Side-chain swaps in a nanobody against a cyclic nucleotide-binding domain-containing protein

Our target is a cyclic nucleotide-binding domain-containing protein, with this sequence: MFSQFRNKFPLTNEKWLEYTGYFNRVEIPAKTTLLEEGEISKKLFIIEKGCIRVWFNNNGKDLTTQFFFENQSVASIESFMKKIPSPVVVETIEPAIVWWIHKNDLDKILDEIKEIPELRERLINMLFERTFDYMKYFVSFIKDSPTQRYLNLIEERPQIIQRVPQHYIASYLGVTTVHLSRIKSKLLHNK

Our starting nanobody, numbered straight along the chain, is: EVQLVESGGGLVQPGGSLRLSCAASGFTVSLHQMSWVRQAPGKGLEWIGRISTQGGTIYNPSLKSLVTISRDNSKNTLYLQMNSLRAEDTATYYCATSDPVKMSDFNFDYWGQGTTVTVSS

Predicted starting complex, target first:
């Protein structure tokens, strides 16, 4: 239960129990919308089991920005931080067990953590690591062909290939399902 | 069918104590974040506090020293203990929760009918 966060933030047992007590554990069916596009995000989620997809509708076209798996945190960050309508949908794509915390409670935790220099630095580093991941994705989308982006998934994020239905993978790559099938077929014949 | 039924309200003298109950049926209390809310006559809704699925309690800071939220999972019942009651605590008290799959924070989907507490000398 949050063991990776326990190790990142050396807290007393008392503080750990206090902070984890703010969370709610919920079992959620597949294909459940956790946040609609246009809603103001007030929850951060941590995944115990399952996969969450973040996506948006662009003139009738479903476009996936990210997949999140076990032990990852997820929110519509801009909406959550700025209290503005979410530009994205947050949705489970398989049966999930998630832990959620309300923004007000998380802010209390963060306010206390930021007063401790070591904990503040760990928090800042976590935020930068997320930023670097998005920059890599952005650069790849500009630089690489759809075939190369698919090869990048195989190498760098094989769990997407193994767990995510093909139509969501196509959405993430920005191609049609037919185009994805052609990419896969071409790669098999070249090997 | 989901139902929440509050009880334990009534007339109490200033300085007294009272324990309110919220019996739930149609769902399991420990699998939901449960809240207590009150409404004084002629006033808006005031949030009292909540208990998470993990048992952590969070209270309105103005009420923190006066109230305690607990639950009894074997009876599927939520409790509000109130102490050192004052005339300003006169209100109708509600338990409430949201549908866990909707994930709505500020929009309680299920409310009880309420129980009235009157504090008078």
């Amino acid at each position: 239960m949050f063991s990776q966060f326990r190790n990142k933030f050396p807290l007393t047992n008392e503080k750990w129990l206090e902070y984890t007590g703010y969370f709610n554990r919920v079992e959620i069916p597949a294909k459940t919308t956790l946040l609609e596009e246009g809603e103001i995000s007030k929850k951060l989620f941590i995944i115990e089991k399952g996969c969450i997809r973040v996506w948006f509708n662009n003139n009738g076209k479903d476009l996936t920005t990210q997949f999140f798996f076990e032990n990852q945190s997820v929110a519509s960050i801009e909406s959550f931080m700025k209290k503005i309508p979410s530009p994205v949908v947050v949705e489970t794509i398989e049966p999930a067990i998630v832990w959620w915390i309300h923004k007000n409670d998380l802010d209390k935790i963060l306010d206390e953590i930021k007063e401790i220099p070591e904990l503040r630095e760990r928090l800042i580093n976590m935020l930068f690591e997320r930023t670097f991941d998005y920059m890599k994705y952005f650069v790849s989308f500009i630089k690489d062909s759809p075939t190369q982006r698919y090869l990048n998934l195989i190498e760098e994020r094989p769990q997407i290939i193994q767990r995510v239905p093909q139509h969501y993978i196509a959405s993430y790559l920005g191609v049609t399902t037919v185009h994805l099938s052609r990419i896969k077929s071409k790669l098999l014949h070249n090997k | 069918e989901v139902q929440l039924v509050e009880s334990g309200g009534g007339l109490v003298q200033p300085g007294g104590s009272l324990r309110l109950s919220c019996a739930a049926s149609g769902f399991t209390v420990s699998l939901h974040q449960m809240s207590w809310v009150r409404q004084a006559p002629g006033k808006g809704l005031e949030w009292i506090g909540r208990i998470s699925t993990q048992g952590g309690t969070i209270y309105n800071p103005s009420l923190k020293s006066l109230v305690t939220i607990s639950r009894d999972n074997s009876k599927n019942t939520l409790y509000l203990q109130m102490n050192s009651l004052r005339a300003e605590d006169t209100a109708t008290y509600y338990c409430a929760t949201s549908d866990p799959v909707k994930m709505s924070d500020f929009n309680f989907d299920y409310w009880g009918q309420g129980t009235t507490v009157t504090v008078s000398s």

Every structure and every effect on binding here is a computed prediction, with nothing measured.

The first trial is T53F+P100W, and by the model's reckoning it binds far more weakly than the parent sequence, meaning our best design so far. In CDR2, the binder's T53 rests against target N24 and hydrogen-bonds to it and to the backbone of R25, while P100 in CDR3 only grazes target V26. The variant cannot be placed reliably, so we cannot say which aromatic ring causes trouble.

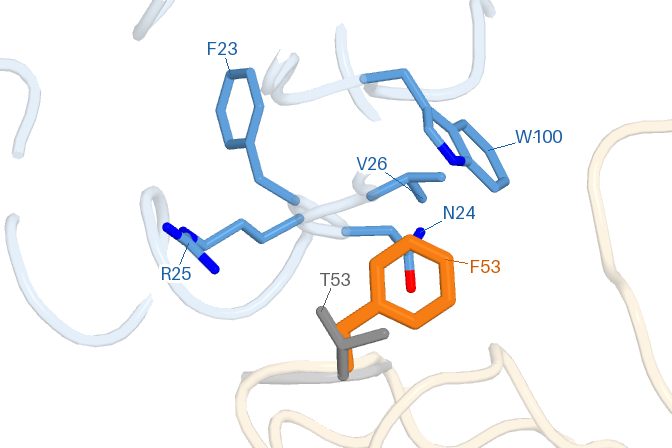
T53F overlaid on the parent's pose near target N24 and R25, with the old side chain gray, the new one orange and the target blue. In every panel, a dashed line is a polar contact in that particular model; the text follows the consensus of the predictions, so the two can differ.

Benchmarked against the parent sequence, S52I+F106M ranks far lower for predicted binding. The binder's S52 hydrogen-bonds to the target backbone at G21 and F23, and its F106 leans on target K42. No dependable pose emerges after the swaps, possibly because isoleucine lacks serine's hydrogen-bonding side chain.

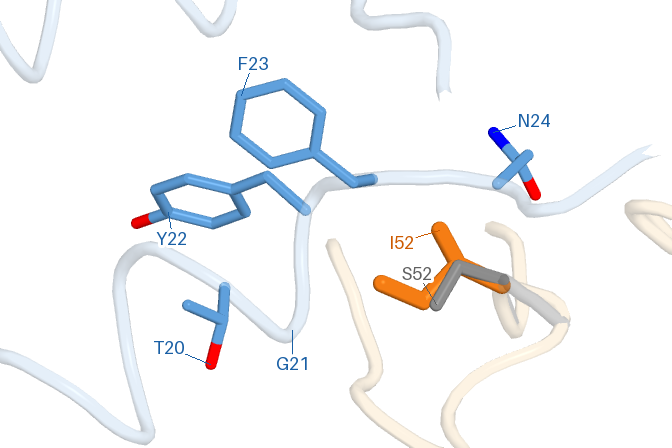
S52I overlaid on the parent's pose, beside target G21, Y22 and F23.

We set Q54I against the parent sequence, and its modelled binding is far inferior. The binder's Q54 lies against target G21 and W99, whereas the variant finds no convincing position. This swap stands alone, so we can infer that a branched, nonpolar residue suits the spot less than flexible, polar glutamine.

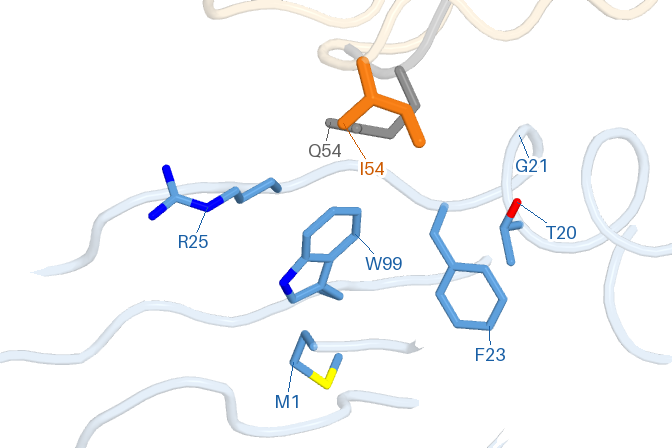
Q54I with target T20, G21, F23 and W99.

Carrying G56T+V101T, the binder is impaired in predicted binding. Where its glycine only brushes target G21, threonine hydrogen-bonds to that backbone and touches G21 and Y22. Binder position 101 stays marginal, near target T32. Elsewhere, binder S52 loses its bond to target F23 and binder F106 leaves target K42, losses that may outweigh the gain.

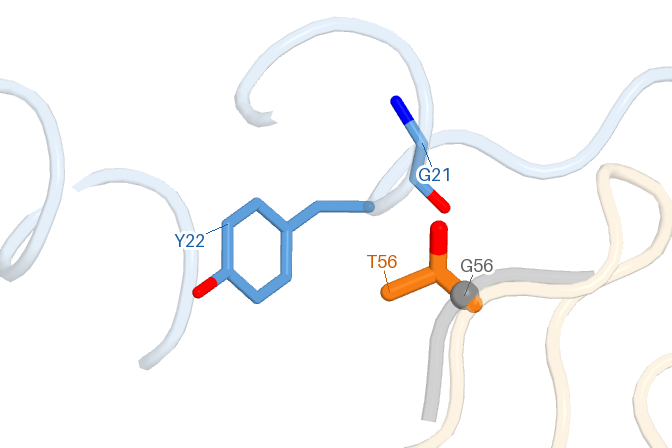
G56T beside target G21 and Y22.

Engineered into the parent sequence, S52K+Q54V is expected to loosen binding greatly. Both swaps replace binder residues that contact target G21, and the resulting pose is uncertain. Lysine may be too long for the serine's place, and valine resembles the isoleucine we saw at 54.

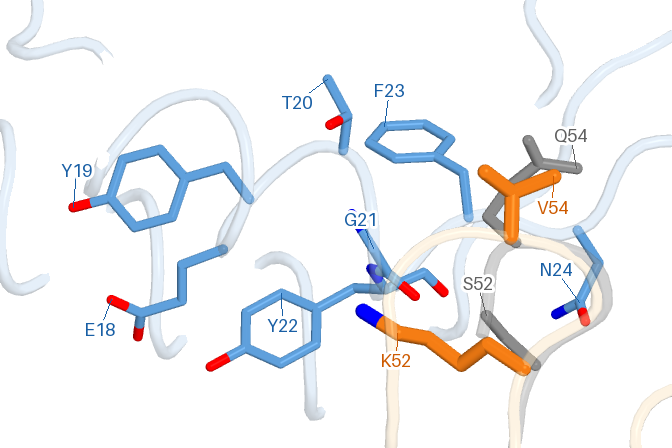
S52K+Q54V overlaid on the parent's pose, along target E18 through N24.

The model reckons T53L+P100G a far weaker binder than the parent sequence, with no trustworthy placement. Leucine removes the binder's hydroxyl beside target N24 and R25, while glycine may slacken CDR3 near target V26. Either could be responsible.

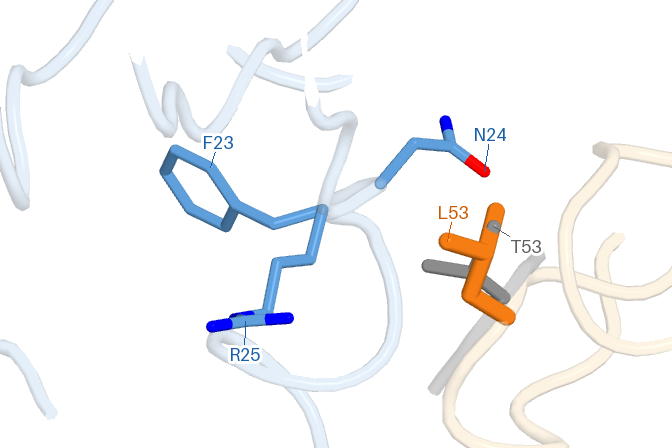
T53L overlaid on the parent's pose, with target F23, N24 and R25.

Compared with the parent sequence, Q33L+F106M ranks lower for computed binding. In CDR1, the binder's Q33 hydrogen-bonds to target N24 and nestles against N24 and W100. A leucine side chain cannot make that bond, but the pose is unresolved and the phenylalanine on target K42 changes too, so the cause stays open.

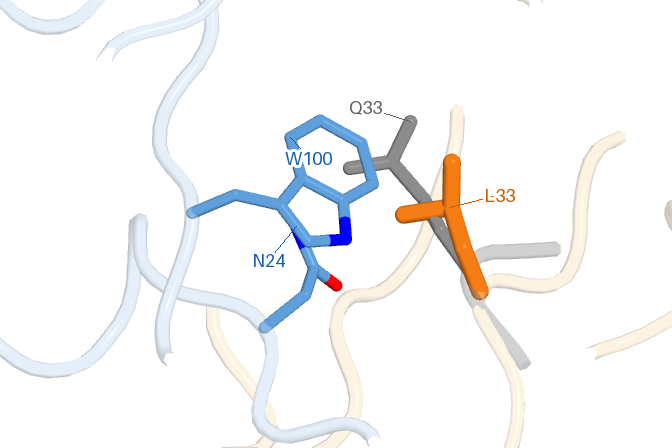
Q33L with target N24 and W100.

When I58K is set against the parent sequence, its predicted binding is superior. The binder's I58, in CDR2, sits against target Y22 and D105. Lysine trades that packing for a salt bridge to target D105, which in the starting design already pairs with binder R50. The charge pairing seems to be worth the trade, even though binder F106 loses touch with target K42. We carry I58K forward.

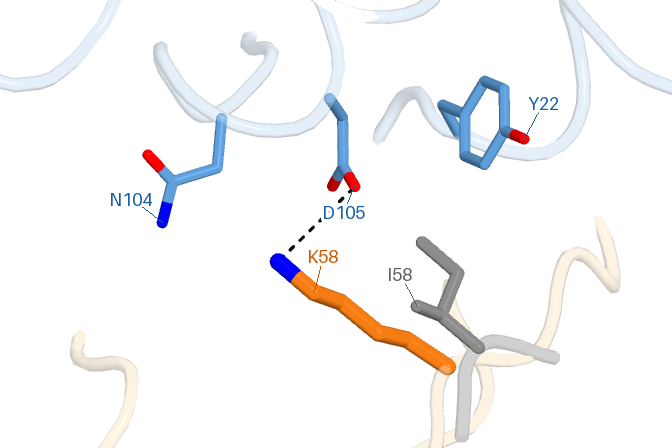
I58K with target Y22, N104 and D105.

With Q33D+T53D, the binder is severely impaired in modelled binding relative to this new parent sequence. Both original residues hydrogen-bond to target N24, and the variant has no reliable pose. Two negative charges around one neutral amide may repel each other and be costly to bury.

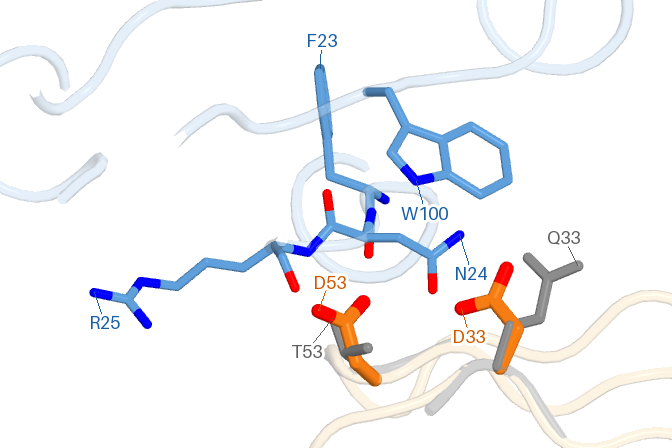
Q33D+T53D overlaid on the parent's pose, near target N24, R25 and W100.

Built into the parent sequence, S52H+K58Y is predicted to loosen binding sharply. Tyrosine cannot keep the salt bridge to target D105, and histidine brings a ring where serine meets the target backbone at G21 and F23. Without a credible pose, both explanations remain plausible.

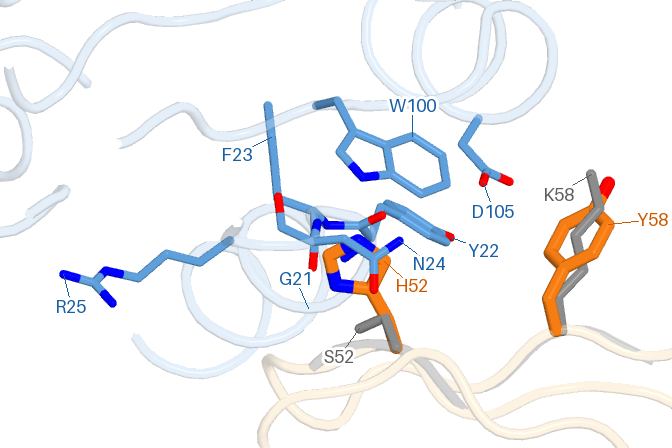
S52H+K58Y overlaid on the parent's pose, with target G21, Y22, F23 and D105.

By the model's estimate, G56I+D105G is a much weaker binder than the parent sequence. In the parent, binder G56 shares a backbone hydrogen bond with target G21, while the binder's own D105, in CDR3, only skims target K43, W100 and H102. The variant's position is uncertain, and these modest contacts do not readily explain so large a drop.

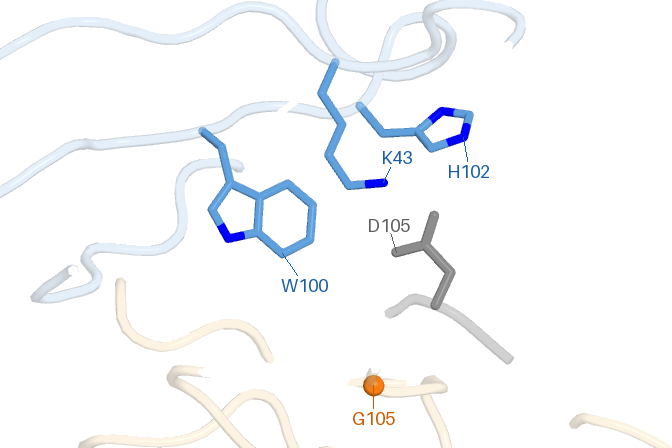
Binder D105G overlaid on the parent's pose, near target K43, W100 and H102.

Benchmarked against the parent sequence, Q33L+P100Y ranks far lower for predicted binding, and it settles into no clear pose. Leucine again gives up the glutamine's hydrogen bond to target N24, and tyrosine puts a large ring where the binder's proline just reaches target V26. Every replacement of that proline so far accompanies a steep fall, so it may shape the loop, though it never changes alone.

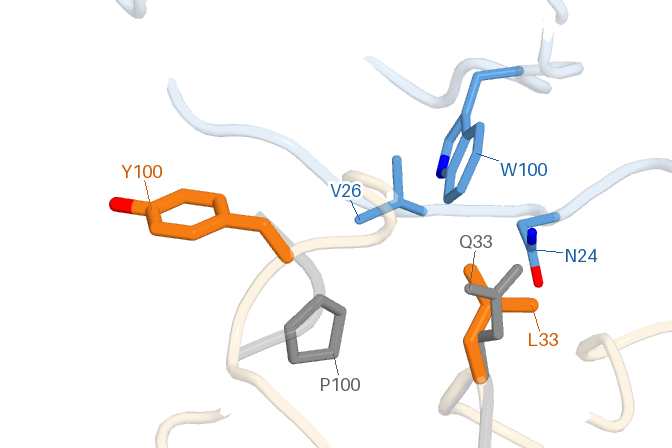
Q33L+P100Y overlaid on the parent's pose, near target N24, V26 and W100.

We set S52N+D105G against the parent sequence and find its computed binding far inferior. Asparagine replaces the serine bonded to target G21 and F23, and again the placement is doubtful. The swap shared with G56I+D105G makes us suspect glycine at binder position 105, perhaps through added loop flexibility, but neither trial isolates it.

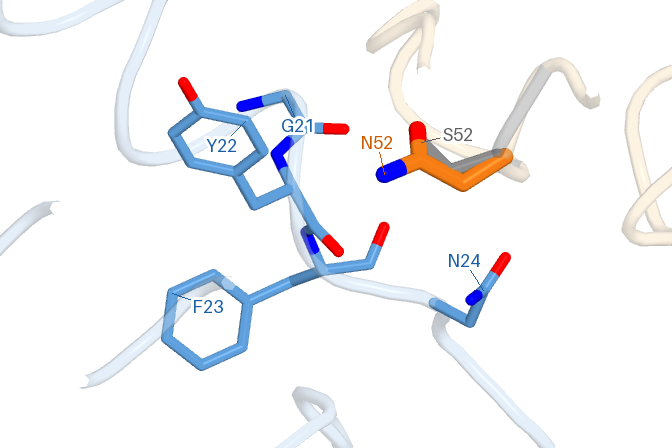
S52N overlaid on the parent's pose, beside target G21, Y22, F23 and N24.

Carrying S52N+F106D, the binder is improved in predicted binding over the parent sequence. Its F106 has no lasting contact in the parent, whereas aspartate lies against target K42 and forms a salt bridge with it. Binder N52 keeps the hydrogen bond to target G21 but not the one to F23. The pose also shifts. Binder Q54 leaves target G21 and bonds to the backbone of T20 and F23, and binder P100 settles on target V26, while binder G56 loses its bond to target G21 and binder M103 its packing against target K43. The new charge pair is a likely contributor, although we cannot separate it from the asparagine or the shift. We carry both swaps forward.

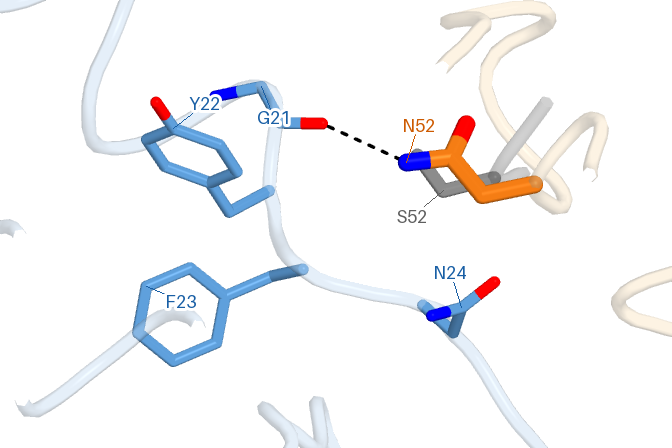
S52N with target G21, Y22, F23 and N24.

Engineered into that parent sequence, G56I+K58I is predicted to tighten binding. Binder G56 has no stable contact at this point, and isoleucine there rests on target G21. Position 58 returns to isoleucine, exchanging the salt bridge with target D105 for contact with target Y22. Meanwhile binder N52 gains a hydrogen bond to the backbone of target F23 and the backbone of binder D99 gains one to target K43, though binder V101 comes away from target T32. The two isoleucines may work as one nonpolar patch over G21 and Y22. Since lysine was preferred at 58 earlier, either that preference depends on its surroundings or I56 more than covers the loss. Both swaps go forward.

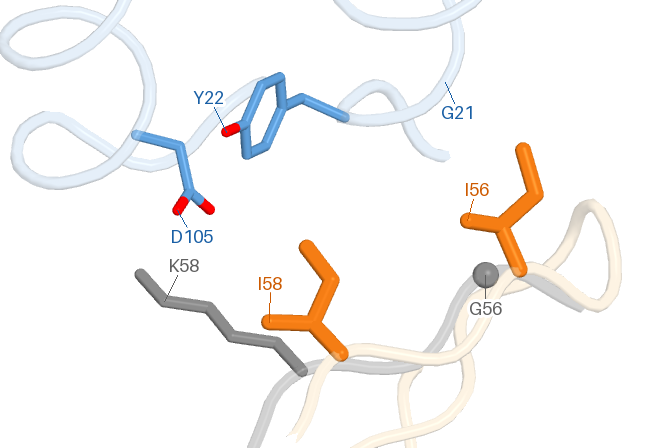
G56I+K58I with target G21, Y22 and D105.

By the model's reckoning, T53N+D106G is a far weaker binder than the updated parent sequence. Binder N53 still touches target N24 and bonds to the backbone of R25, but the hydrogen bond from its own backbone to N24 is gone. Glycine at 106 reaches target H102 through its backbone, yet gives up both the packing and the salt bridge with target K42. Binder Q54 also loses its bond to target T20, and a new one from the backbone of binder P100 to target W100 apparently does not compensate. This fits an important role for the aspartate, but either swap could be to blame.

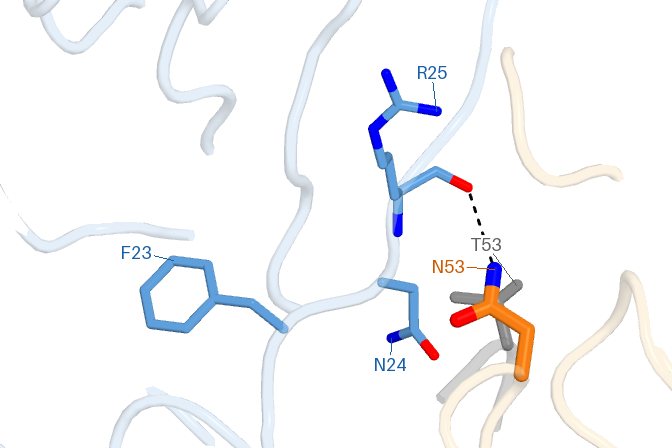
T53N with target F23, N24 and R25.

Our best design overall is therefore the starting nanobody with S52N+G56I+F106D, position 58 being isoleucine once more. It ranks far above the start for predicted binding, its interface is modelled with confidence, and its sequence is: EVQLVESGGGLVQPGGSLRLSCAASGFTVSLHQMSWVRQAPGKGLEWIGRINTQGITIYNPSLKSLVTISRDNSKNTLYLQMNSLRAEDTATYYCATSDPVKMSDDNFDYWGQGTTVTVSS

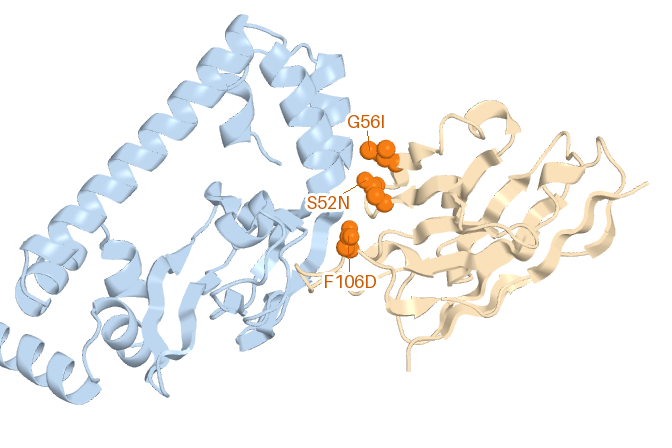
The whole final complex, with the target pale blue, the binder pale orange and the side chains that differ from the start as orange spheres.

So what does this target want from a binder? Along target T20 to R25, the predictions favor neutral, polar residues that can hydrogen-bond: glutamine at binder position 33, asparagine or serine at 52, threonine at 53 and glutamine at 54. Next to these, they favor isoleucines at 56 and 58 over target G21 and Y22, although lysine at 58 helps in one setting. Opposite charges meet at two places, binder R50 with target D105 and binder D106 with target K42. In the final model, binder M103 also sits among target L34, L35, F45, V74 and V90, which suggests a need for a nonpolar side chain there, though no trial tests it.

The clearest thing to avoid is a branched, nonpolar residue at binder position 54. From paired swaps, and so less certainly, the predictions also disfavor bulky residues at 52, replacing Q33, T53 or P100, and glycine at 105 or 106. On the whole, they favor keeping the polar contacts around target N24 intact while adding nonpolar cover at G21 and a negative charge opposite K42.